# Side-chain changes in a minibinder for a transporter substrate-binding protein

The target is a transporter substrate-binding domain-containing protein from Micrococcales, possibly a single domain of it.

Target sequence: MGATENGTWVDVREGADPVGTEPELVRSFASNLGAEVEWSTGSEEALVGDLEEGDLDLVIGGLTAETPWSEKAGTTRPYTTGSDEGGATVEHVMLVPRGENRFLLELDAFLLGADGPR

Starting binder: LHLPPSARLTDANREVFYDYVDLVRRNLARLRAGDLAAVFPIQHYLDAVLDVIDEYPSYLDPRTVRYARGLAASGLLERARRAFERRRAELASR

In silico complex, binder last:
């Protein structure tokens, strides 16, 4: 799993696993699958490259539906909304490997359930 | 990370696939407005819809199935991807 720093969405800490809204969702998703999470951190561009090469399963970092990475990576459905600095509504996504349709479905179904009471 | 081969096809999963179809439509509007990069999310979500249709033909509403298959057969996405590559090549040559 790749994580890039983005405020309360992803808080990257040296020598420790990332924390925040999105790392907690990823850990919960992995727990439902009976899997352990290994974290990799870095810039968005570096992590997208790793995702493209098959070295990562997922990239988080408070990314939005307007991500520039759509040629290289798939996105989840927007699982929540927020506001940008101008107050406009933004939709948040995570990046998945292209063509991994089962992984995409599993993640999106999990994220829909995590947002459930809405 | 490895995933089990089966996604459980529930009513919640059906909602996810209808969301994918809505995302296809939203990105088609972007593509028609000249945002050629929109072809990539269209293909991404459409591929997921087509996979479930191929494996479970009755899972989604018949009108949705016809829409997804018709879009895939239209050649629109191939033409749009080629147009994106032409635009990128032109910009790179400047």
């Amino acid at each position: 799993m790749g994580a890039t720093e983005n405020g309360t969405w992803v808080d990257v800490r040296e020598g420790a696993d990332p924390v925040g809204t999105e790392p907690e969702l990823v850990r919960s998703f992995a727990s439902n699958l009976g899997a352990e999470v290994e974290w990799s951190t870095g810039s968005e561009e570096a992590l997208v490259g790793d995702l493209e090469e098959g070295d990562l399963d997922l990239v988080i970092g408070g990314l939005t539906a307007e991500t520039p990475w759509s040629e290289k990576a798939g996105t989840t459905r927007p699982y929540t909304t927020g506001s940008d600095e101008g107050g406009a509504t933004v939709e948040h996504v995570m990046l998945v490997p292209r063509g991994e349709n089962r992984f995409l479905l599993e993640l999106d179904a999990f994220l829909l359930g995590a947002d459930g009471p809405r | 990370l490895h995933l089990p081969p089966s996604a459980r096809l529930t009513d919640a999963n059906r909602e996810v696939f209808y969301d994918y179809v809505d995302l296809v439509r939203r990105n088609l509007a972007r593509l028609r407005a000249g945002d050629l990069a929109a072809v990539f999310p269209i293909q991404h979500y459409l591929d997921a819809v087509l996979d479930v249709i191929d494996e479970y033909p009755s899972y989604l509403d018949p009108r949705t199935v016809r829409y997804a298959r018709g879009l895939a057969a239209s050649g629109l996405l191939e033409r749009a991807r080629r147009a994106f590559e032409r635009r990128r090549a032109e910009l790179a040559s400047r």

All structures and binding effects described here are computed, not measured.

## 1. Ala7Ser + Arg8Ile + Leu9Ala + Glu15Lys

This variant is predicted to bind about as tightly as the starting binder, which remains the current lead. Ile8 gains packing against target Arg102 and Leu105, but Ala9 loses a marginal contact. Lys15 still rests on target Leu112 while bringing positive charge near target Arg77. Gains and costs may cancel.

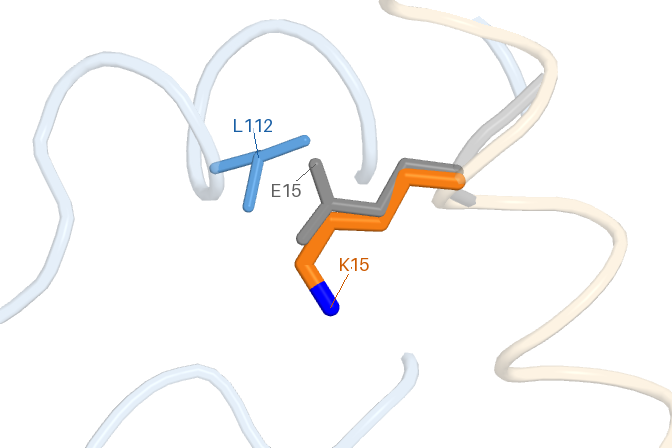
Glu15Lys beside target Leu112, with the old side chain gray, the new one orange and target residues blue. Here and below, any dashes link polar atoms that lie close in one sampled model; a bond that most other predictions lack is treated as absent in the text.

## 2. Phe40Trp

Placed in the current lead, Phe40Trp leaves predicted binding where it was and is set aside. Either ring lies against target Ser70 and Glu71, and the larger indole finds no new partner.

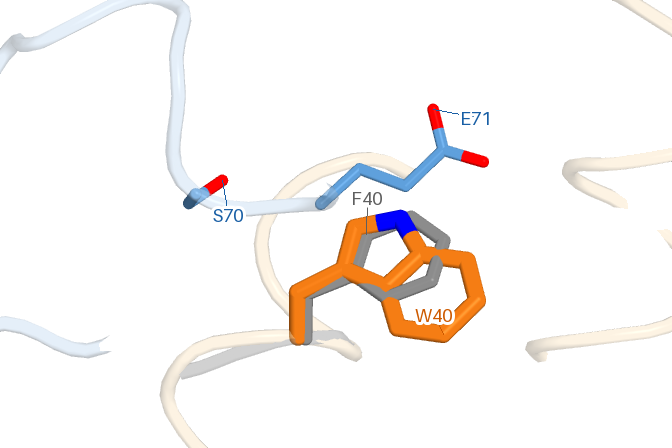
Phe40Trp with target Ser70 and Glu71.

## 3. Pro4Arg

With Pro4Arg, the binder is predicted to bind more tightly and becomes the current lead. Neither residue at this loop position makes steady contact with the target. Binder Asp51 gains packing on target Asn101, but the contacts offer no direct explanation.

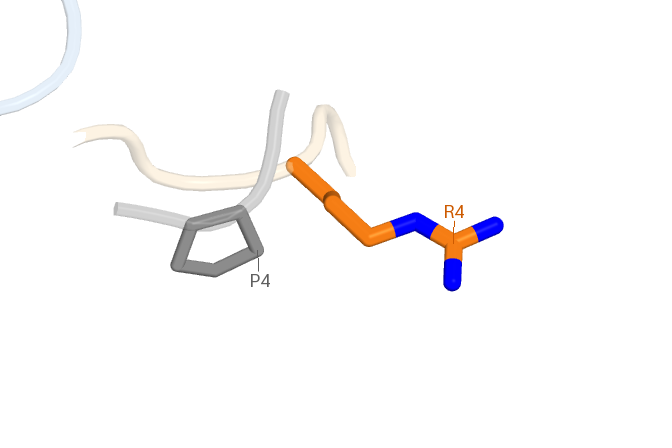
Pro4Arg, with no target residue close enough to draw.

## 4. Asn13Gln + Leu23Trp + Asp51Tyr + Gly70Asp

Predicted affinity following these changes is maintained, and the current lead stays. Gln13 keeps the contact with target Leu105, and Trp23 adds target Thr76 to its neighbors Arg77 and Pro78. Tyr51 trades a hydrogen bond to target Asn101 for one to Arg102, while Asp70 makes no steady contact. The added aromatic surface brings no evident net benefit.

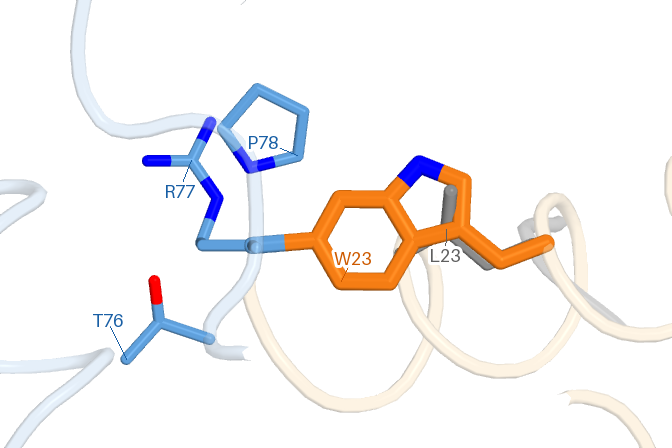
Leu23Trp with target Thr76, Arg77 and Pro78.

## 5. Asn13Gln + Phe40Trp

This variant is predicted to bind more tightly than the current lead, and replaces it. Gln13 still lies on target Leu105, and Trp40 on target Ser70 and Glu71. Binder Tyr56 gains a hydrogen bond to target Arg102, as it also does in step 4. Both changes have appeared in neutral variants, so the benefit may depend on context and cannot be assigned to either.

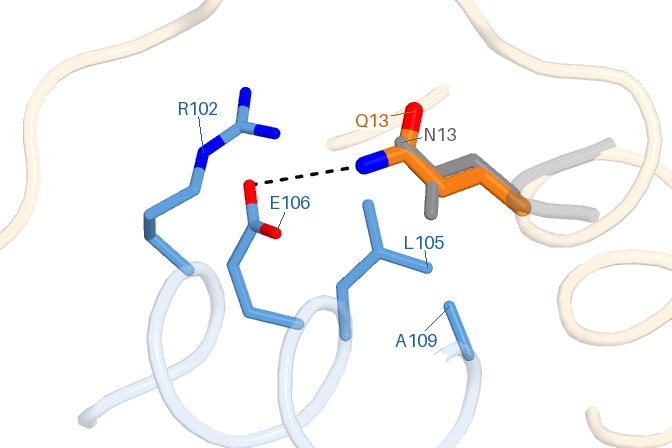
Asn13Gln among target Arg102, Leu105, Glu106 and Ala109.

## 6. Ala48Gly + Glu55Gln

These changes shift predicted binding unfavorably and are dropped. Gly48 loses a light contact with target Leu104, Gln55 loses one with target Arg102, and binder Asp51 no longer hydrogen-bonds to target Asn101. Glycine may also loosen the binder's second helix.

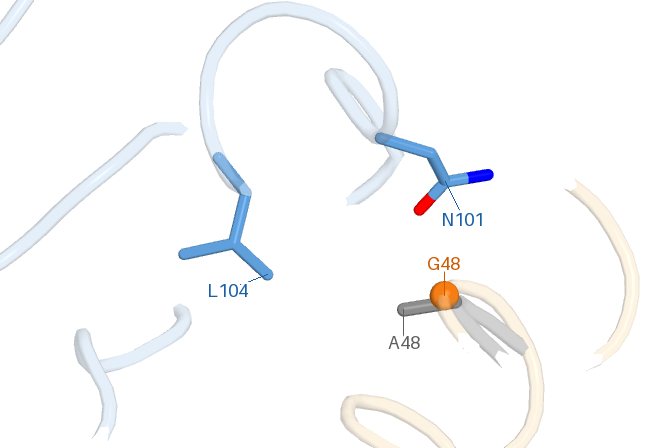
Ala48Gly with target Asn101 and Leu104.

## 7. Ala12Tyr + Leu23Tyr + Arg26Lys + Gln43Tyr

With these changes, the binder is expected to bind less tightly, so none is kept. Tyr12 reaches beyond target Ala109 to Leu112 and Gly113, but Tyr23 loses target Pro78 and Tyr43 has no steady partner. Lys26 fails to preserve arginine's salt bridge to target Glu91, suggesting that reach and geometry matter as well as charge.

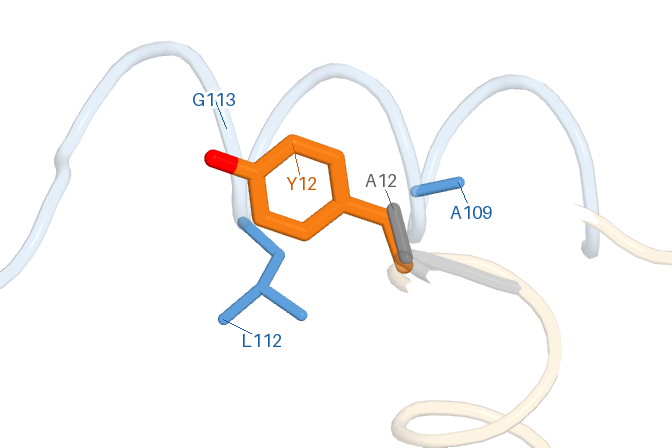
Ala12Tyr with target Ala109, Leu112 and Gly113.

## 8. Val16Ala + Tyr45Thr

Predicted affinity decreases relative to the current lead, which is retained. Val16 sits among target Arg77, Leu105, Asp108 and Leu112, which the smaller alanine only grazes. Thr45 loses tyrosine's hydrogen bonds to target Thr75 and the Thr76 backbone. Either loss could be responsible.

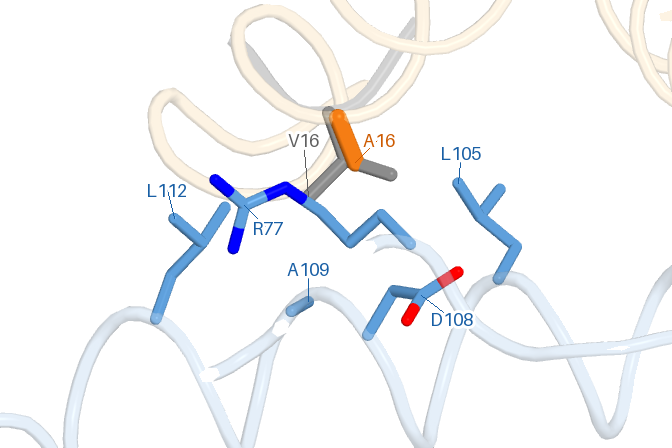
Val16Ala among target Arg77, Leu105, Asp108, Ala109 and Leu112.

## 9. Arg4Glu + Arg26Met + Ala48Leu + Val52Ile

This variant is predicted to bind less tightly than the current lead and is discarded. Leu48 and Ile52 press more fully on target Asn101, Leu104 and Leu105, yet binder Tyr20 and His44 lose their hold on Leu104, perhaps through crowding. Met26 gives up the salt bridge to target Glu91, and Glu4 displaces the arginine gained in step 3.

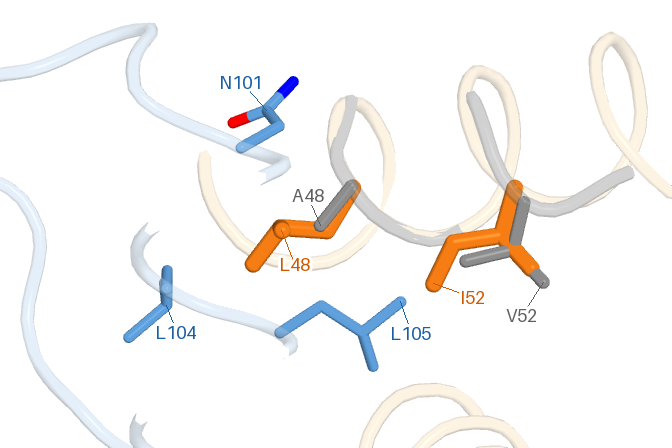
Ala48Leu and Val52Ile with target Asn101, Leu104 and Leu105.

## 10. Val16Asn + Asp51Arg

These changes shift predicted binding very unfavorably and are dropped. No reliable bound arrangement emerges, so any explanation rests on the old contacts. Asn16 would put a polar amide against target Leu105 and Leu112. Arg51 would replace a hydrogen-bond partner of target Asn101 with a bulky cation.

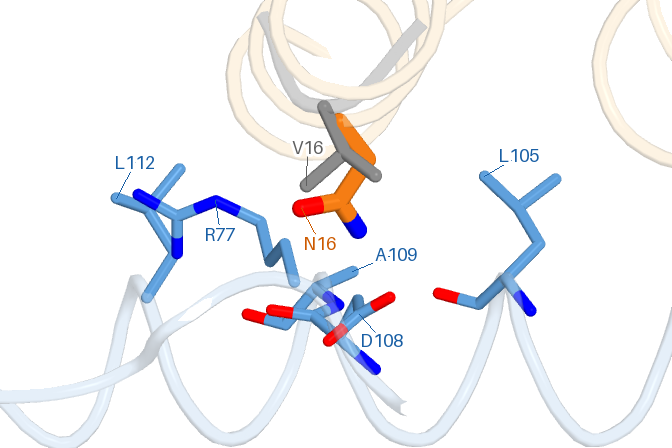
Val16Asn laid onto the earlier design's pose, among target Arg77, Leu105, Asp108, Ala109 and Leu112.

## 11. Ala12Lys + Tyr20Leu + Arg26Ala + His44Ala

With these changes, the binder is predicted to bind far less tightly, and the current lead stands. Leu20 lacks the ring that packs on target Leu104 and Asp108, and cannot replace tyrosine's hydrogen bonds to Asp108 and the Leu104 backbone. Ala44 loses target Gly74, Thr75 and Leu104, while Ala26 loses target Glu91. Lys12 merely moves from target Ala109 to Leu112. Several likely anchors disappear together, so their individual worth is unknown.

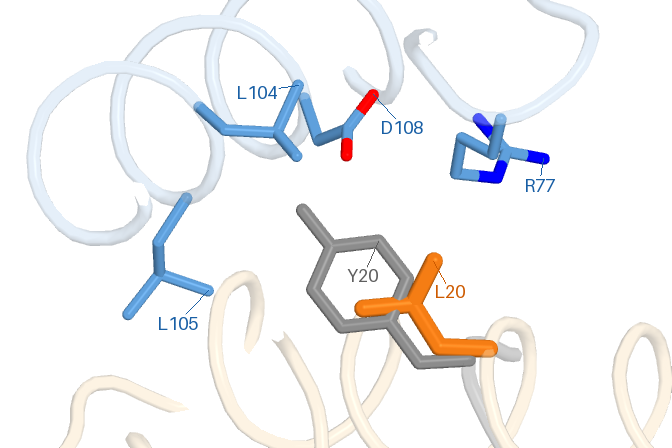
Tyr20Leu with target Arg77, Leu104, Leu105 and Asp108.

## 12. Val16Glu + Phe84Thr

Predicted affinity falls steeply, again without a dependable bound arrangement, and neither change is kept. Binder Phe84 only brushes target Glu71, although it could support the fold. Glu16 is the likelier culprit, since it would place a carboxylate between target leucines and near target Asp108.

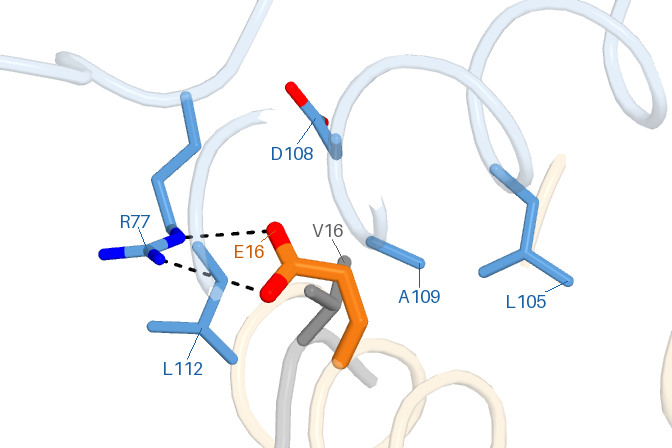
Val16Glu among target Arg77, Leu105, Asp108, Ala109 and Leu112.

## 13. Leu1Ala + Glu15Phe + Trp40Tyr + Ala48Ser

This variant is expected to bind less tightly than the current lead and is not carried forward. Phe15 and Tyr40 keep their predecessors' partners, Ala1 loses a faint contact with target Leu33, and Ser48 favors target Asn101 over Leu104. The hydrogen bond from binder Tyr56 to target Arg102 disappears. No single cause stands out.

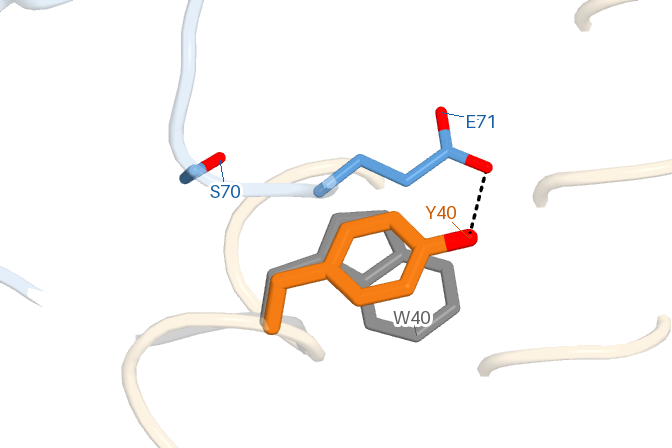
Trp40Tyr with target Ser70 and Glu71.

## 14. Asp47Tyr

Placed in the current lead, Asp47Tyr leaves predicted binding where it was and is set aside. A hydrogen bond to target Asn101 gives way to a glancing contact. That bond may be dispensable, or offset as binder Tyr45 gains a bond to the target Thr75 backbone and binder Val52 settles on target Leu105.

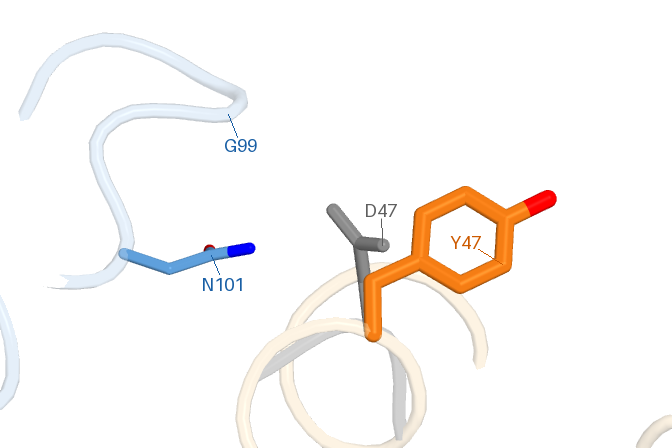
Asp47Tyr with target Gly99 and Asn101.

## 15. Trp40Tyr

With Trp40Tyr, the binder is predicted to bind less tightly, so tryptophan stays. This change alone could account for step 13. Phenylalanine, tryptophan and tyrosine all pack on target Ser70 and Glu71, so the contacts do not explain the difference. Because phenylalanine matches tryptophan in step 2, the hydroxyl is a likelier liability than ring size.

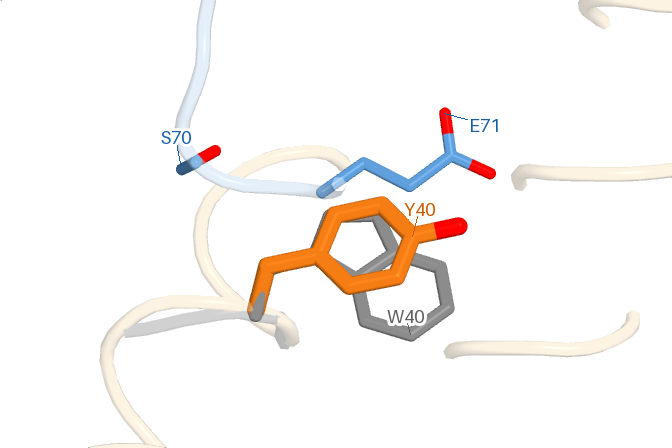
Trp40Tyr as a single change, with target Ser70 and Glu71.

## 16. Tyr45Phe

Predicted affinity following Tyr45Phe is maintained, and the current lead is unchanged. The hydrogen bonds to target Thr75 and the Thr76 backbone vanish, while the ring packs on Thr76. The hydroxyl therefore seems optional, and any cost of threonine in step 8 may come from losing the ring.

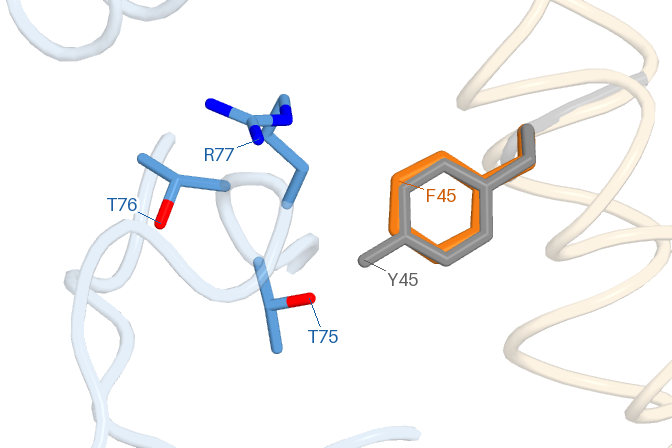
Tyr45Phe with target Thr75, Thr76 and Arg77.

## 17. Ala12Gln + His44Asn + Asp47Tyr + Glu55Asn

This variant is predicted to bind more tightly than the current lead, and takes its place. Gln12 spans target Ala109 and Leu112. Asn44 gives up target Leu104, but keeps Gly74 and the hydrogen bond to the Thr75 backbone, and adds a bond to that threonine's side chain. Tyr47 only skims target Asn101, and Asn55 has no steady partner. Since Asp47Tyr is neutral alone, Gln12 and Asn44 are plausible contributors, though neither is tested separately.

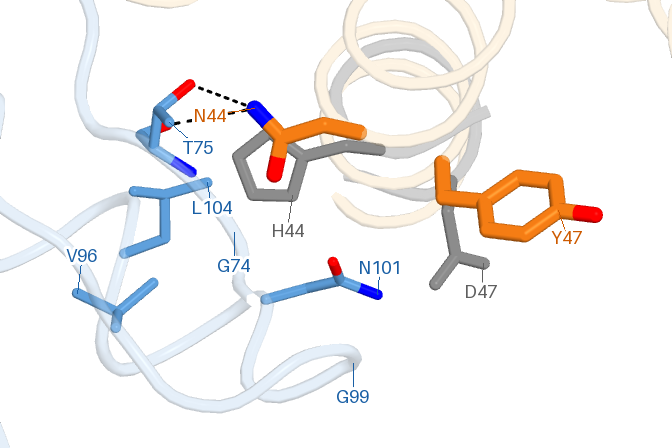
His44Asn and Asp47Tyr with target Gly74, Thr75, Val96, Gly99, Asn101 and Leu104.

## 18. Ala68Val

Placed in the current lead, Ala68Val leaves predicted binding where it was and is not kept. Neither side chain, in the binder's third helix, makes steady contact with the target, which fits the neutral result.

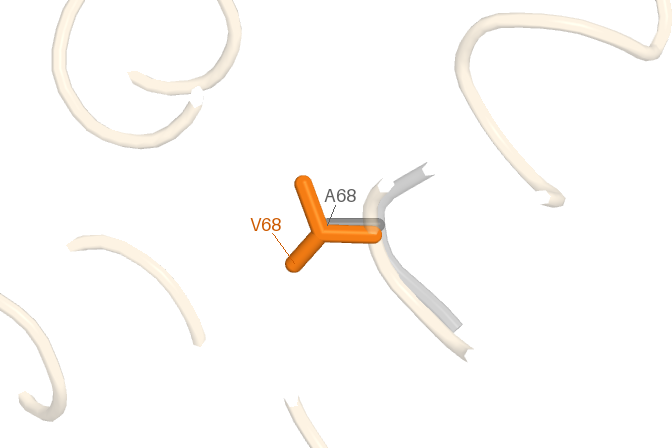
Ala68Val, with no target residue close enough to draw.

## What the target favors

The best design comes from step 17 and is predicted to bind far better than the start, with a confidently modelled interface. It carries Pro4Arg + Ala12Gln + Asn13Gln + Phe40Trp + His44Asn + Asp47Tyr + Glu55Asn.

Final binder: LHLRPSARLTDQQREVFYDYVDLVRRNLARLRAGDLAAVWPIQNYLYAVLDVIDNYPSYLDPRTVRYARGLAASGLLERARRAFERRRAELASR

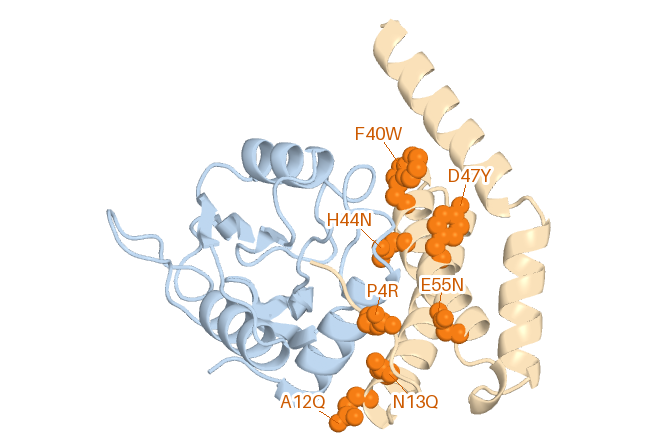
The final complex, with the target pale blue, the binder pale orange and side chains that differ from the start as orange spheres.

In the binder's first helix, the predictions favor compact, nonpolar Val16 against target Leu105 and Leu112, and Tyr20 hydrogen-bonded to target Asp108 and the Leu104 backbone. Binder Gln12 and Gln13 extend this patch, the latter now bonding to target Glu106. Binder Asp19 and Arg26 form salt bridges with target Arg77 and Glu91, while Leu23 covers target Pro78.

In the second helix, they favor tryptophan at 40 over target Ser70 and Glu71, a hydrogen-bonding residue such as asparagine at 44 beside target Thr75, and an aromatic ring at 45. Arginine at binder position 4 is also preferred, without an evident contact.

The predictions disfavor tyrosine at binder position 40. On evidence from combined changes only, they also argue against a smaller, polar or charged residue at 16, and against replacing Tyr20, Arg26 or Ala48.